# A minibinder against Nodulation protein L

A glutamate near the start of a helix, flanked by greasy side chains and exposed backbone, marked this site on Nodulation protein L. A 66-residue minibinder faced it with two helices. All structures and binding outcomes here came from computation rather than experiment.

Target sequence: MPIKSEKQKMLSGELFNPSDSQLSDERNRTKKLCFQLNQTCPTKIELRRAIIQEIMQSESGGYIESPFNCDYGYNIKAGKNLYINHGCTILDGNQINIGDNCLIAPGVVIATVNHPHDPTIRATWLEYALPINIGNDVWIGANATICPGVTIGSNCIVAAGSLVNNDLPANTVCGGVPAKVLKNNPPQ

Starting binder: SEARRRRALRRLIYLYEENPGFSDDVADEVAKAIRSGNGEEEARAALSQKFSDEQTDRHMAFLFAD

Modelled complex:
């Protein structure tokens, strides 16, 4: 069998070495772009959109307020009209799929990356990353944390400060630590 | 094409970072031109407002070379 690269392991959800030279170079490229975005005047909208598109390597990159940081950028797959507010961090070691018309409030963390529970394995510096799926018309409240491998259904509202460590159904208002369904959010 | 626009935008980001004569205002106008799809004529117009003809030609060649 062909030897898998560390990037192939990362994208498949297997244990991978983040110190691999290819992965390290890709993160450094993205860190430089995030640094540039974060020092670019907020009124220079077209320049900021160009930098955002280069971070995410797509024309459909949405709009992102600074400060913003992510690991790779290219794993953030967003639909139309994404808006990410100030102070968000996205650890995109695996795919983060975001539908249309999503609003991400300030200080939200979305992280695909995790470490093994066994401290002997964790001491090897290995990680794994599980994809995250976010539907259309989702509003994620300020300072919420979205954990690896979860799916948030369309038209879901995630209350501020929530810890999302399990799937959330469509058409609901959810919140808490851990987040649970609080009430229905019927389509208008 | 989308690939050509992305390449031009990447090159714009490089020029903006490495060239002190490239102001935020000029970079923003050139980015707008490239993203609009008829970008080469509009990009030249934006560059011409701040750079000499010779400098404008050099930037255009770098941004849009195949």
């Amino acid at each position: 069998m062909p030897i898998k690269s560390e990037k192939q392991k990362m994208l498949s959800g297997e244990l991978f070495n983040p110190s691999d030279s290819q992965l390290s170079d890709e993160r450094n490229r993205t860190k430089k772009l995030c640094f540039q975005l974060n020092q670019t005047c907020p009124t220079k909208i077209e320049l900021r959109r160009a930098i955002i598109q280069e971070i995410m390597q797509s024309e459909s990159g949405g709009y992102i307020e600074s400060p913003f940081n992510c690991d790779y950028g290219y794993n953030i797959k967003a639909g139309k009209n994404l808006y990410i507010n100030h102070g968000c961090t996205i650890l995109d070691g695996n795919q983060i799929n975001i539908g249309d018309n999503c609003l991400i409030a300030p200080g939200v963390v979305i992280a695909t990356v995790n470490h093994p529970h066994d401290p002997t394995i964790r001491a090897t510096w290995l990680e794994y990353a599980l994809p995250i799926n976010i539907g259309n018309d989702v509003w994620i409240g300020a300072n919420a944390t979205i954990c690896p491998g979860v799916t948030i259904g369309s038209n879901c509202i995630v209350a501020a400060g929530s810890l999302v460590n399990n799937d959330l159904p469509a058409n609901t208002v959810c919140g808490g630590v851990p987040a649970k369904v609080l009430k229905n959010n019927p389509p208008q | 094409s989308e690939a050509r626009r992305r390449r031009a935008l990447r090159r714009l980001i490089y020029l903006y970072e490495e060239n002190p004569g490239f102001s935020d205002d000029v970079a923003d106008e050139v980015a707008k031109a490239i993203r609009s799809g008829n970008g080469e004529e509009e990009a030249r117009a934006a560059l011409s407002q701040k750079f000499s003809d010779e400098q404008t030609d050099r930037h255009m060649a770098f941004l849009f070379a195949d």

Each round applied its swaps to the running best.

## Round 1: isoleucine 13 to tyrosine, tyrosine 16 to methionine, aspartate 28 to glutamine

Carrying these swaps, the modelled complex appeared less stable than the running best. Binder Ile13 had packed against target Ile51 and Glu54, and binder Tyr16 against target Leu47. Binder Asp28 had hydrogen-bonded to the backbone of target Ile45, Glu46 and Leu47. The variant had no reliable pose, leaving the cause unresolved.

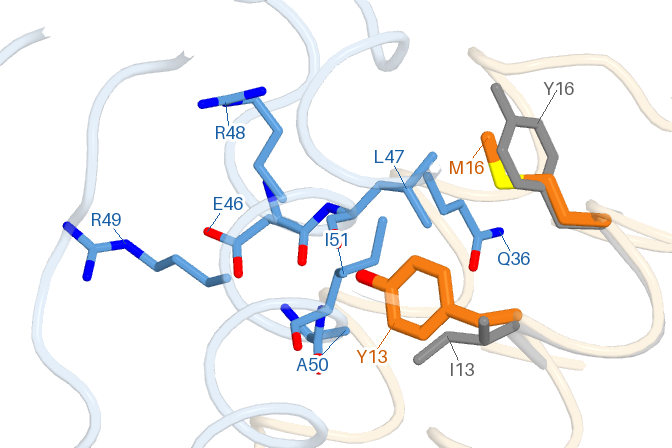
Isoleucine 13 to tyrosine and tyrosine 16 to methionine, overlaid on the earlier pose, with old side chains gray, new ones orange and target residues including Leu47 and Ile51 blue. Each close-up shows one of several predicted models, with close polar atoms joined by dashes; the discussion ignores those that don't recur across predictions.

## Round 2: aspartate 24 to glutamine

With this swap, the running best was predicted to be outperformed. On the binder's second helix, Asp24 had only rested against target Lys44. Gln24 hydrogen-bonded to the backbone of target Gln39 and Cys41 and packed against Thr40 and Leu47. Its longer reach and ability to donate hydrogen bonds probably suited this loop. The swap was kept.

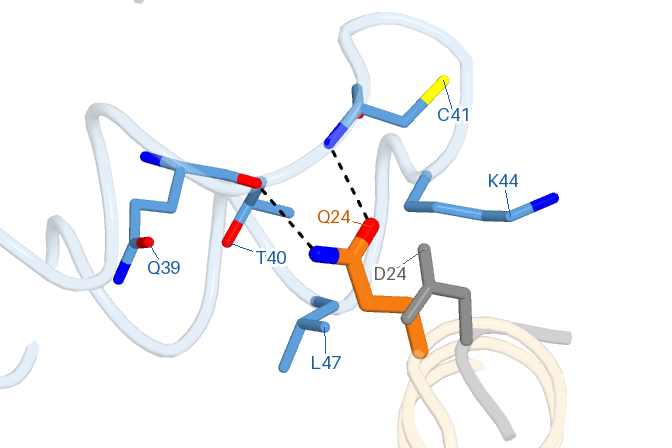
Aspartate 24 to glutamine beside target Gln39, Thr40 and Cys41.

## Round 3: isoleucine 13 to leucine, alanine 31 to glutamate

The pair was a large predicted loss for binding. Binder Ile13 had sat against target Ala50 and Ile51, and binder Ala31 against target Glu46. No dependable pose emerged. Placing an acid against Glu46 may have caused repulsion, though leucine's different branching could also have mattered.

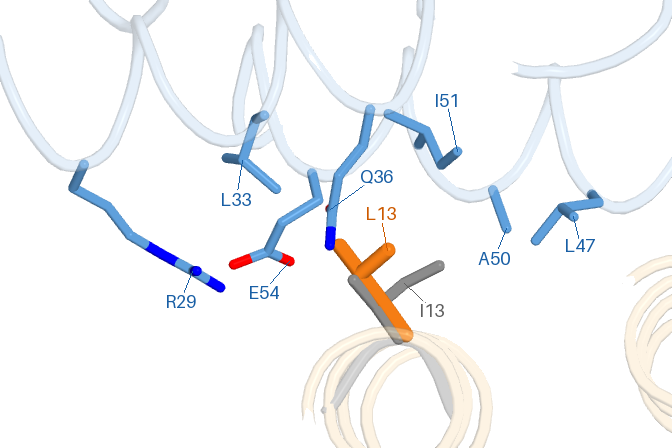
Isoleucine 13 to leucine, overlaid on the earlier pose near target Ala50 and Ile51.

## Round 4: aspartate 25 to lysine, alanine 31 to valine, lysine 32 to glutamate

In the model, this variant engaged the target far less strongly than the running best, and its placement was uncertain. Binder Asp25 had formed a salt bridge with target Lys44, while binder Ala31 and Lys32 lay against target Glu46. Both charge reversals would put like charges together, and valine added bulk, so any could have contributed.

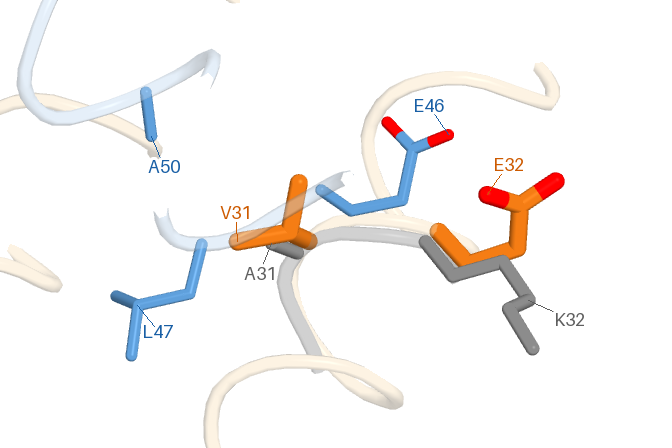
Alanine 31 to valine and lysine 32 to glutamate, overlaid on the earlier pose near target Glu46.

## Round 5: glutamate 2 to aspartate, arginine 10 to glutamate, aspartate 28 to serine

The computed binding verdict was much worse, with no trustworthy pose. Binder Glu2 had been near target Glu59, and aspartate kept that like charge. Binder Arg10 had packed against target Glu54, which could repel a glutamate. Serine may have been too short to replace binder Asp28's backbone bonds.

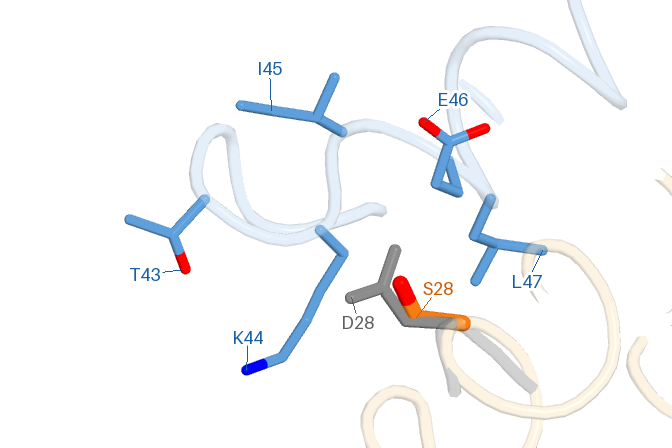
Aspartate 28 to serine near target Ile45, Glu46 and Leu47.

## Round 6: glutamate 17 to aspartate

Predicted affinity about matched the running best, which stayed. On the binder's first helix, Glu17 had formed salt bridges with target Arg29 and Lys32 and packed against Gln36. The shorter Asp17 kept the Lys32 bridge and hydrogen-bonded to Gln36, suggesting that the Arg29 bridge was replaceable.

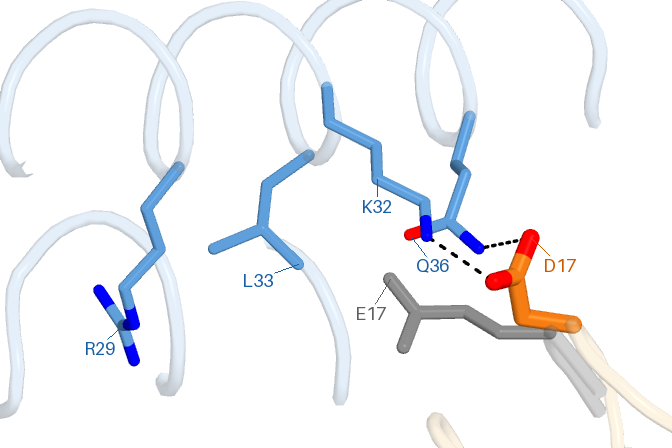
Glutamate 17 to aspartate beside target Arg29, Lys32 and Gln36.

## Round 7: lysine 32 to aspartate

Carrying this swap, the modelled complex appeared far less stable than the running best and could not be placed reliably. Binder Lys32 had lain against target Glu46. This lone change suggested that an acid there repelled Glu46, consistent with round 4.

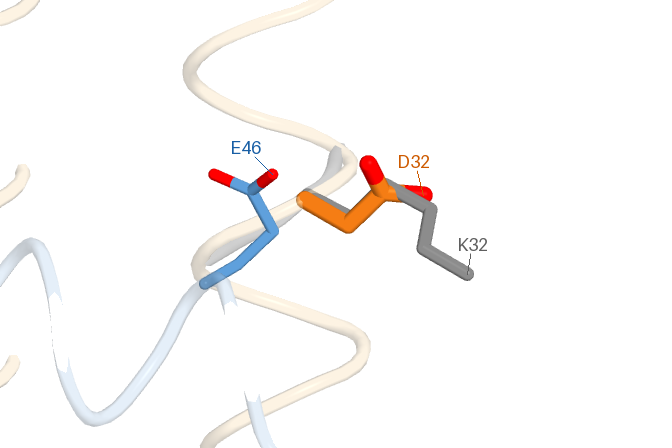
Lysine 32 to aspartate near target Glu46.

## Round 8: glutamate 18 to glutamine, arginine 35 to glutamate

Against this pair, the running best remained the better predicted binder. Binder Glu18 had formed a salt bridge with target Lys32. Binder Arg35 had paired with target Glu46, packed against Arg49 and hydrogen-bonded to Gln53. Neither replacement held a steady contact, and either loss could have mattered.

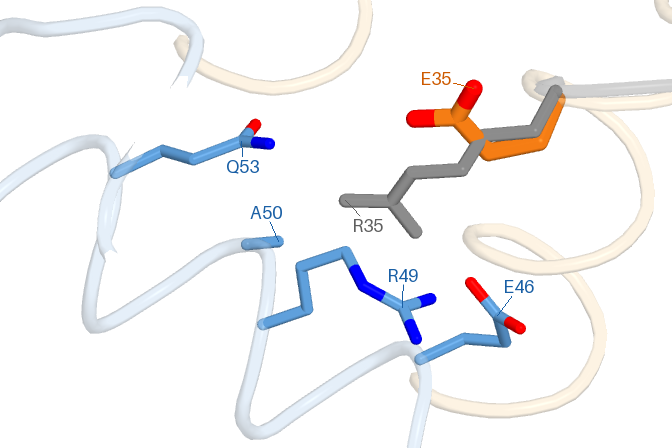
Arginine 35 to glutamate near target Glu46, Arg49 and Gln53.

## Round 9: glutamate 2 to arginine, arginine 35 to histidine

Together these were a predicted gain for binding, and both were kept. Binder Arg2 only grazed target Glu59, but ended the like-charge pairing there. Binder His35 hydrogen-bonded to target Glu46 and Gln53 and packed against Arg49 and Ala50, without arginine's positive charge beside Arg49. Relief of either repulsion might explain the gain.

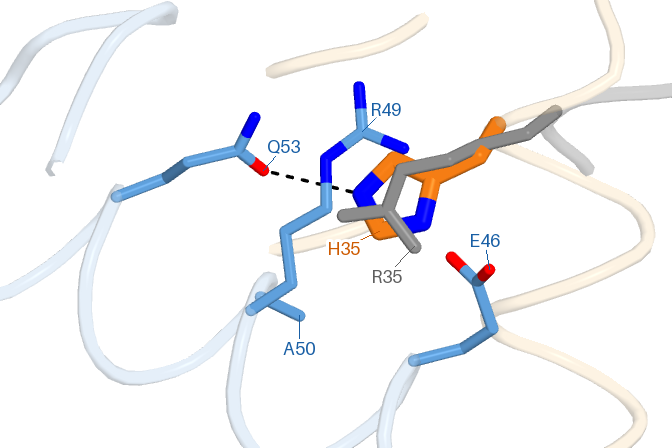
Arginine 35 to histidine among target Glu46, Arg49, Ala50 and Gln53.

## Round 10: isoleucine 13 to valine, glutamate 17 to methionine, phenylalanine 62 to asparagine

This variant was predicted to engage the target more strongly and became the running best. Binder Val13 packed against target Ala50 and Ile51, where isoleucine had touched Ile51 and Glu54. Binder Met17 gave up the salt bridge to target Lys32 but lay across Lys32, Leu33 and Gln36, plausibly adding hydrophobic packing. Binder position 62 had no lasting target contact in either form.

Elsewhere, binder Arg2 gained a salt bridge with target Glu59, and binder Tyr14 a hydrogen bond to target Glu54. No single swap could be credited.

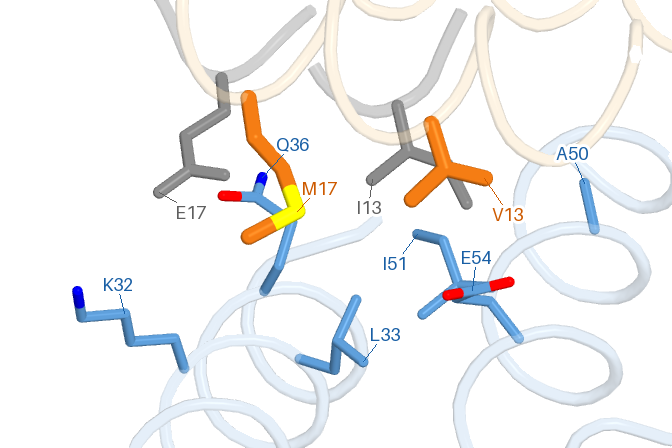
Isoleucine 13 to valine and glutamate 17 to methionine against target Lys32, Leu33, Gln36, Ala50 and Ile51.

## Round 11: arginine 10 to histidine, aspartate 28 to leucine

The computed binding verdict was much worse, and no reliable pose was found. Binder Arg10 had formed a salt bridge with target Glu54, which a shorter, mostly neutral histidine would struggle to keep. Leucine's side chain could not reproduce binder Asp28's hydrogen bonds to the target backbone.

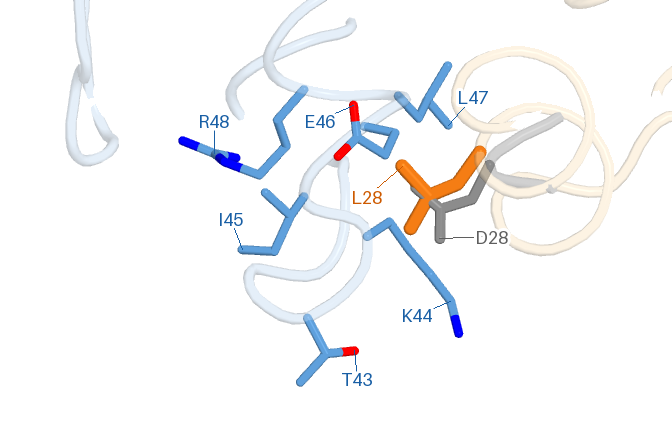
Aspartate 28 to leucine, overlaid on the earlier pose near target Ile45, Glu46 and Leu47.

## Round 12: histidine 35 to arginine

Predicted affinity was about level with the running best, so histidine stayed. Binder Arg35 regained the salt bridge with target Glu46 and kept the Gln53 hydrogen bond, but lost Ala50 packing and put positive charge beside Arg49. These effects may have cancelled, casting doubt on histidine as the source of round 9's gain.

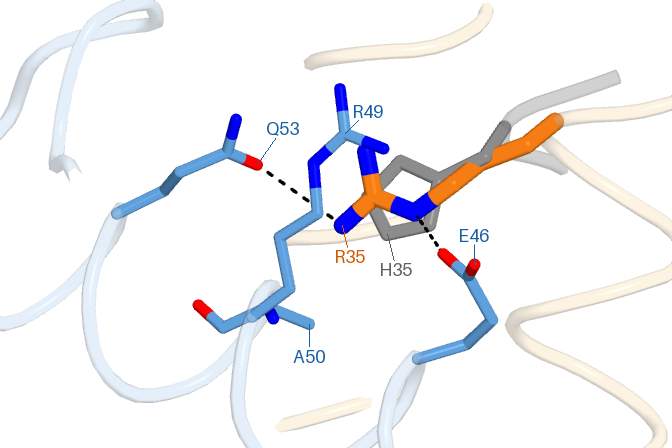
Histidine 35 to arginine beside target Glu46, Arg49 and Gln53.

## Round 13: arginine 10 to methionine, alanine 27 to valine

Carrying these swaps, the modelled complex appeared far less stable than the running best. Binder Met10 still packed against target Glu54 but lost the salt bridge. Binder Val27 touched target Leu47, as alanine had. The missing charge was a plausible cause, although crowding by valine was not excluded.

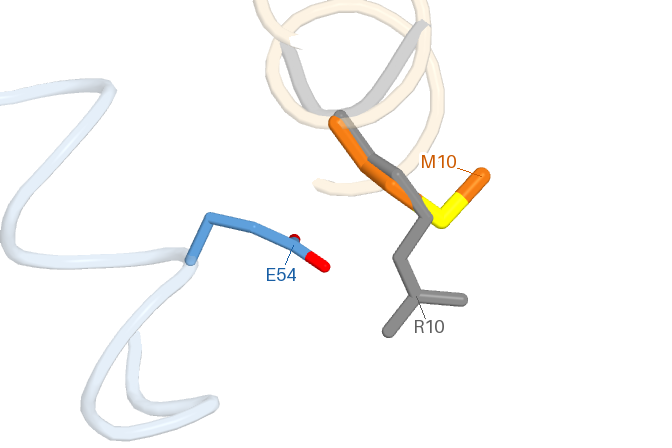
Arginine 10 to methionine beside target Glu54.

## Round 14: methionine 17 to arginine, aspartate 28 to asparagine

The running best remained the better predicted binder. Binder Arg17 touched only target Gln36, losing methionine's packing on Lys32 and Leu33. Binder Asn28 kept aspartate's backbone bonds but lacked its charge. Either the lost packing or the lost charge could have been responsible.

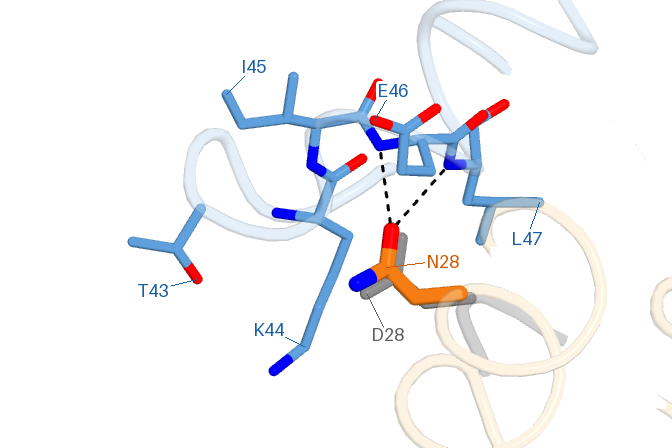
Aspartate 28 to asparagine beside target Lys44, Ile45, Glu46 and Leu47.

## Round 15: glutamine 49 to glutamate

This was a predicted non-event for binding and was not kept. Position 49, on the binder's third helix, made no steady target contact before or after, so the added charge probably had little to act on.

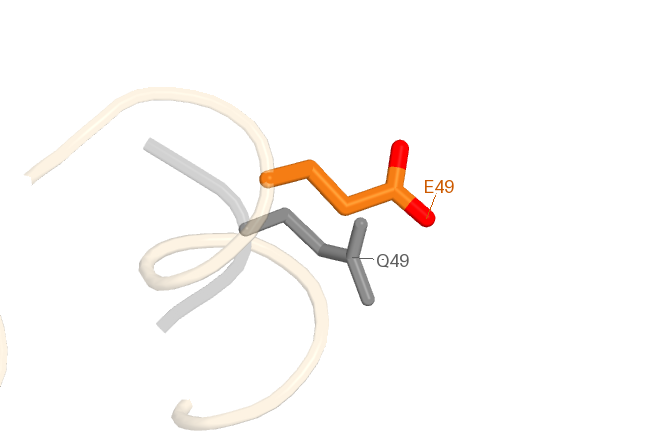
Glutamine 49 to glutamate, with no target residue close enough to draw.

## Round 16: aspartate 28 to glutamate, histidine 35 to arginine

In the model, this variant engaged the target about as strongly as the running best, which stayed. Binder Glu28 preserved the bonds to the backbone of target Ile45, Glu46 and Leu47, and binder Arg35 behaved as in round 12. Since arginine alone had changed little, position 28 seemed to accept either acid.

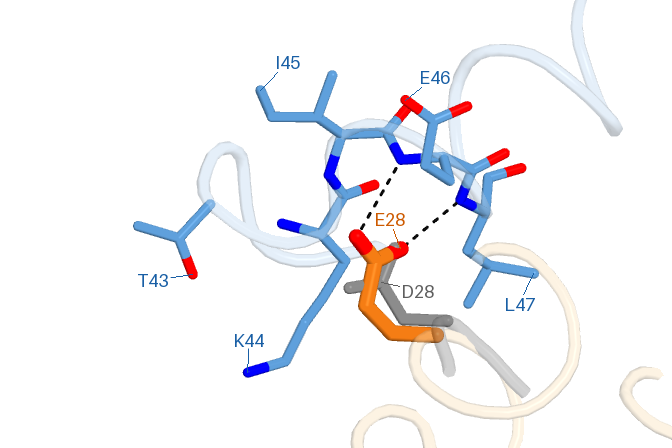
Aspartate 28 to glutamate beside target Ile45, Glu46 and Leu47.

## Round 17: arginine 10 to histidine, aspartate 28 to methionine, histidine 35 to serine

The computed binding verdict was much worse, with no dependable pose. The swaps removed the binder side chains that had paired with target Glu54, bonded to the backbone around Glu46, and linked Glu46 with Gln53. Their separate costs were unknown.

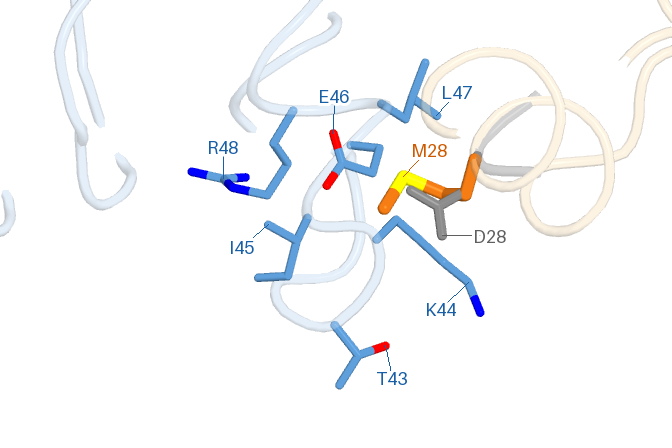
Aspartate 28 to methionine, overlaid on the earlier pose near target Ile45, Glu46 and Leu47.

## The overall best design

The round 10 design finished best, with a confidently modelled interface and far better predicted binding than the start. It carried Arg2, Val13, Met17, Gln24, His35 and Asn62.

Final binder: SRARRRRALRRLVYLYMENPGFSQDVADEVAKAIHSGNGEEEARAALSQKFSDEQTDRHMANLFAD

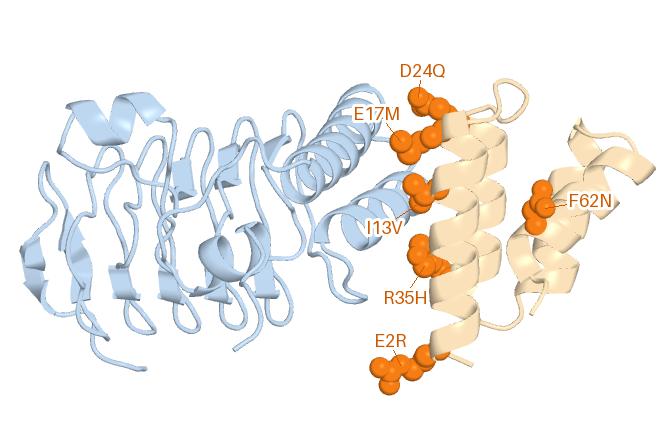
The final complex, with the target pale blue, the binder pale orange and side chains changed from the start as orange spheres.

## What the target wanted

The predictions favored aspartate or glutamate at binder position 28, probably capping the target helix at the backbone of Ile45 to Leu47, and glutamine at 24, reaching the backbone of target Gln39 and Cys41. They also favored complementary charges: binder Arg10 at target Glu54, binder Arg2 at target Glu59, and binder Asp25 at target Lys44. Histidine and arginine served about equally at binder position 35.

Packing in the best model came from binder Val13 on target Ala50 and Ile51, binder Met17 across target Lys32, Leu33 and Gln36, and binder Tyr16 and Ala27 on target Leu47.

The predictions disfavored acids facing target Glu46, most clearly at binder position 32 and possibly at 31 and 35. Variants that replaced binder Arg10, removed the acid at 28, or enlarged Ala27 or Ala31 also fared worse, though always alongside other swaps.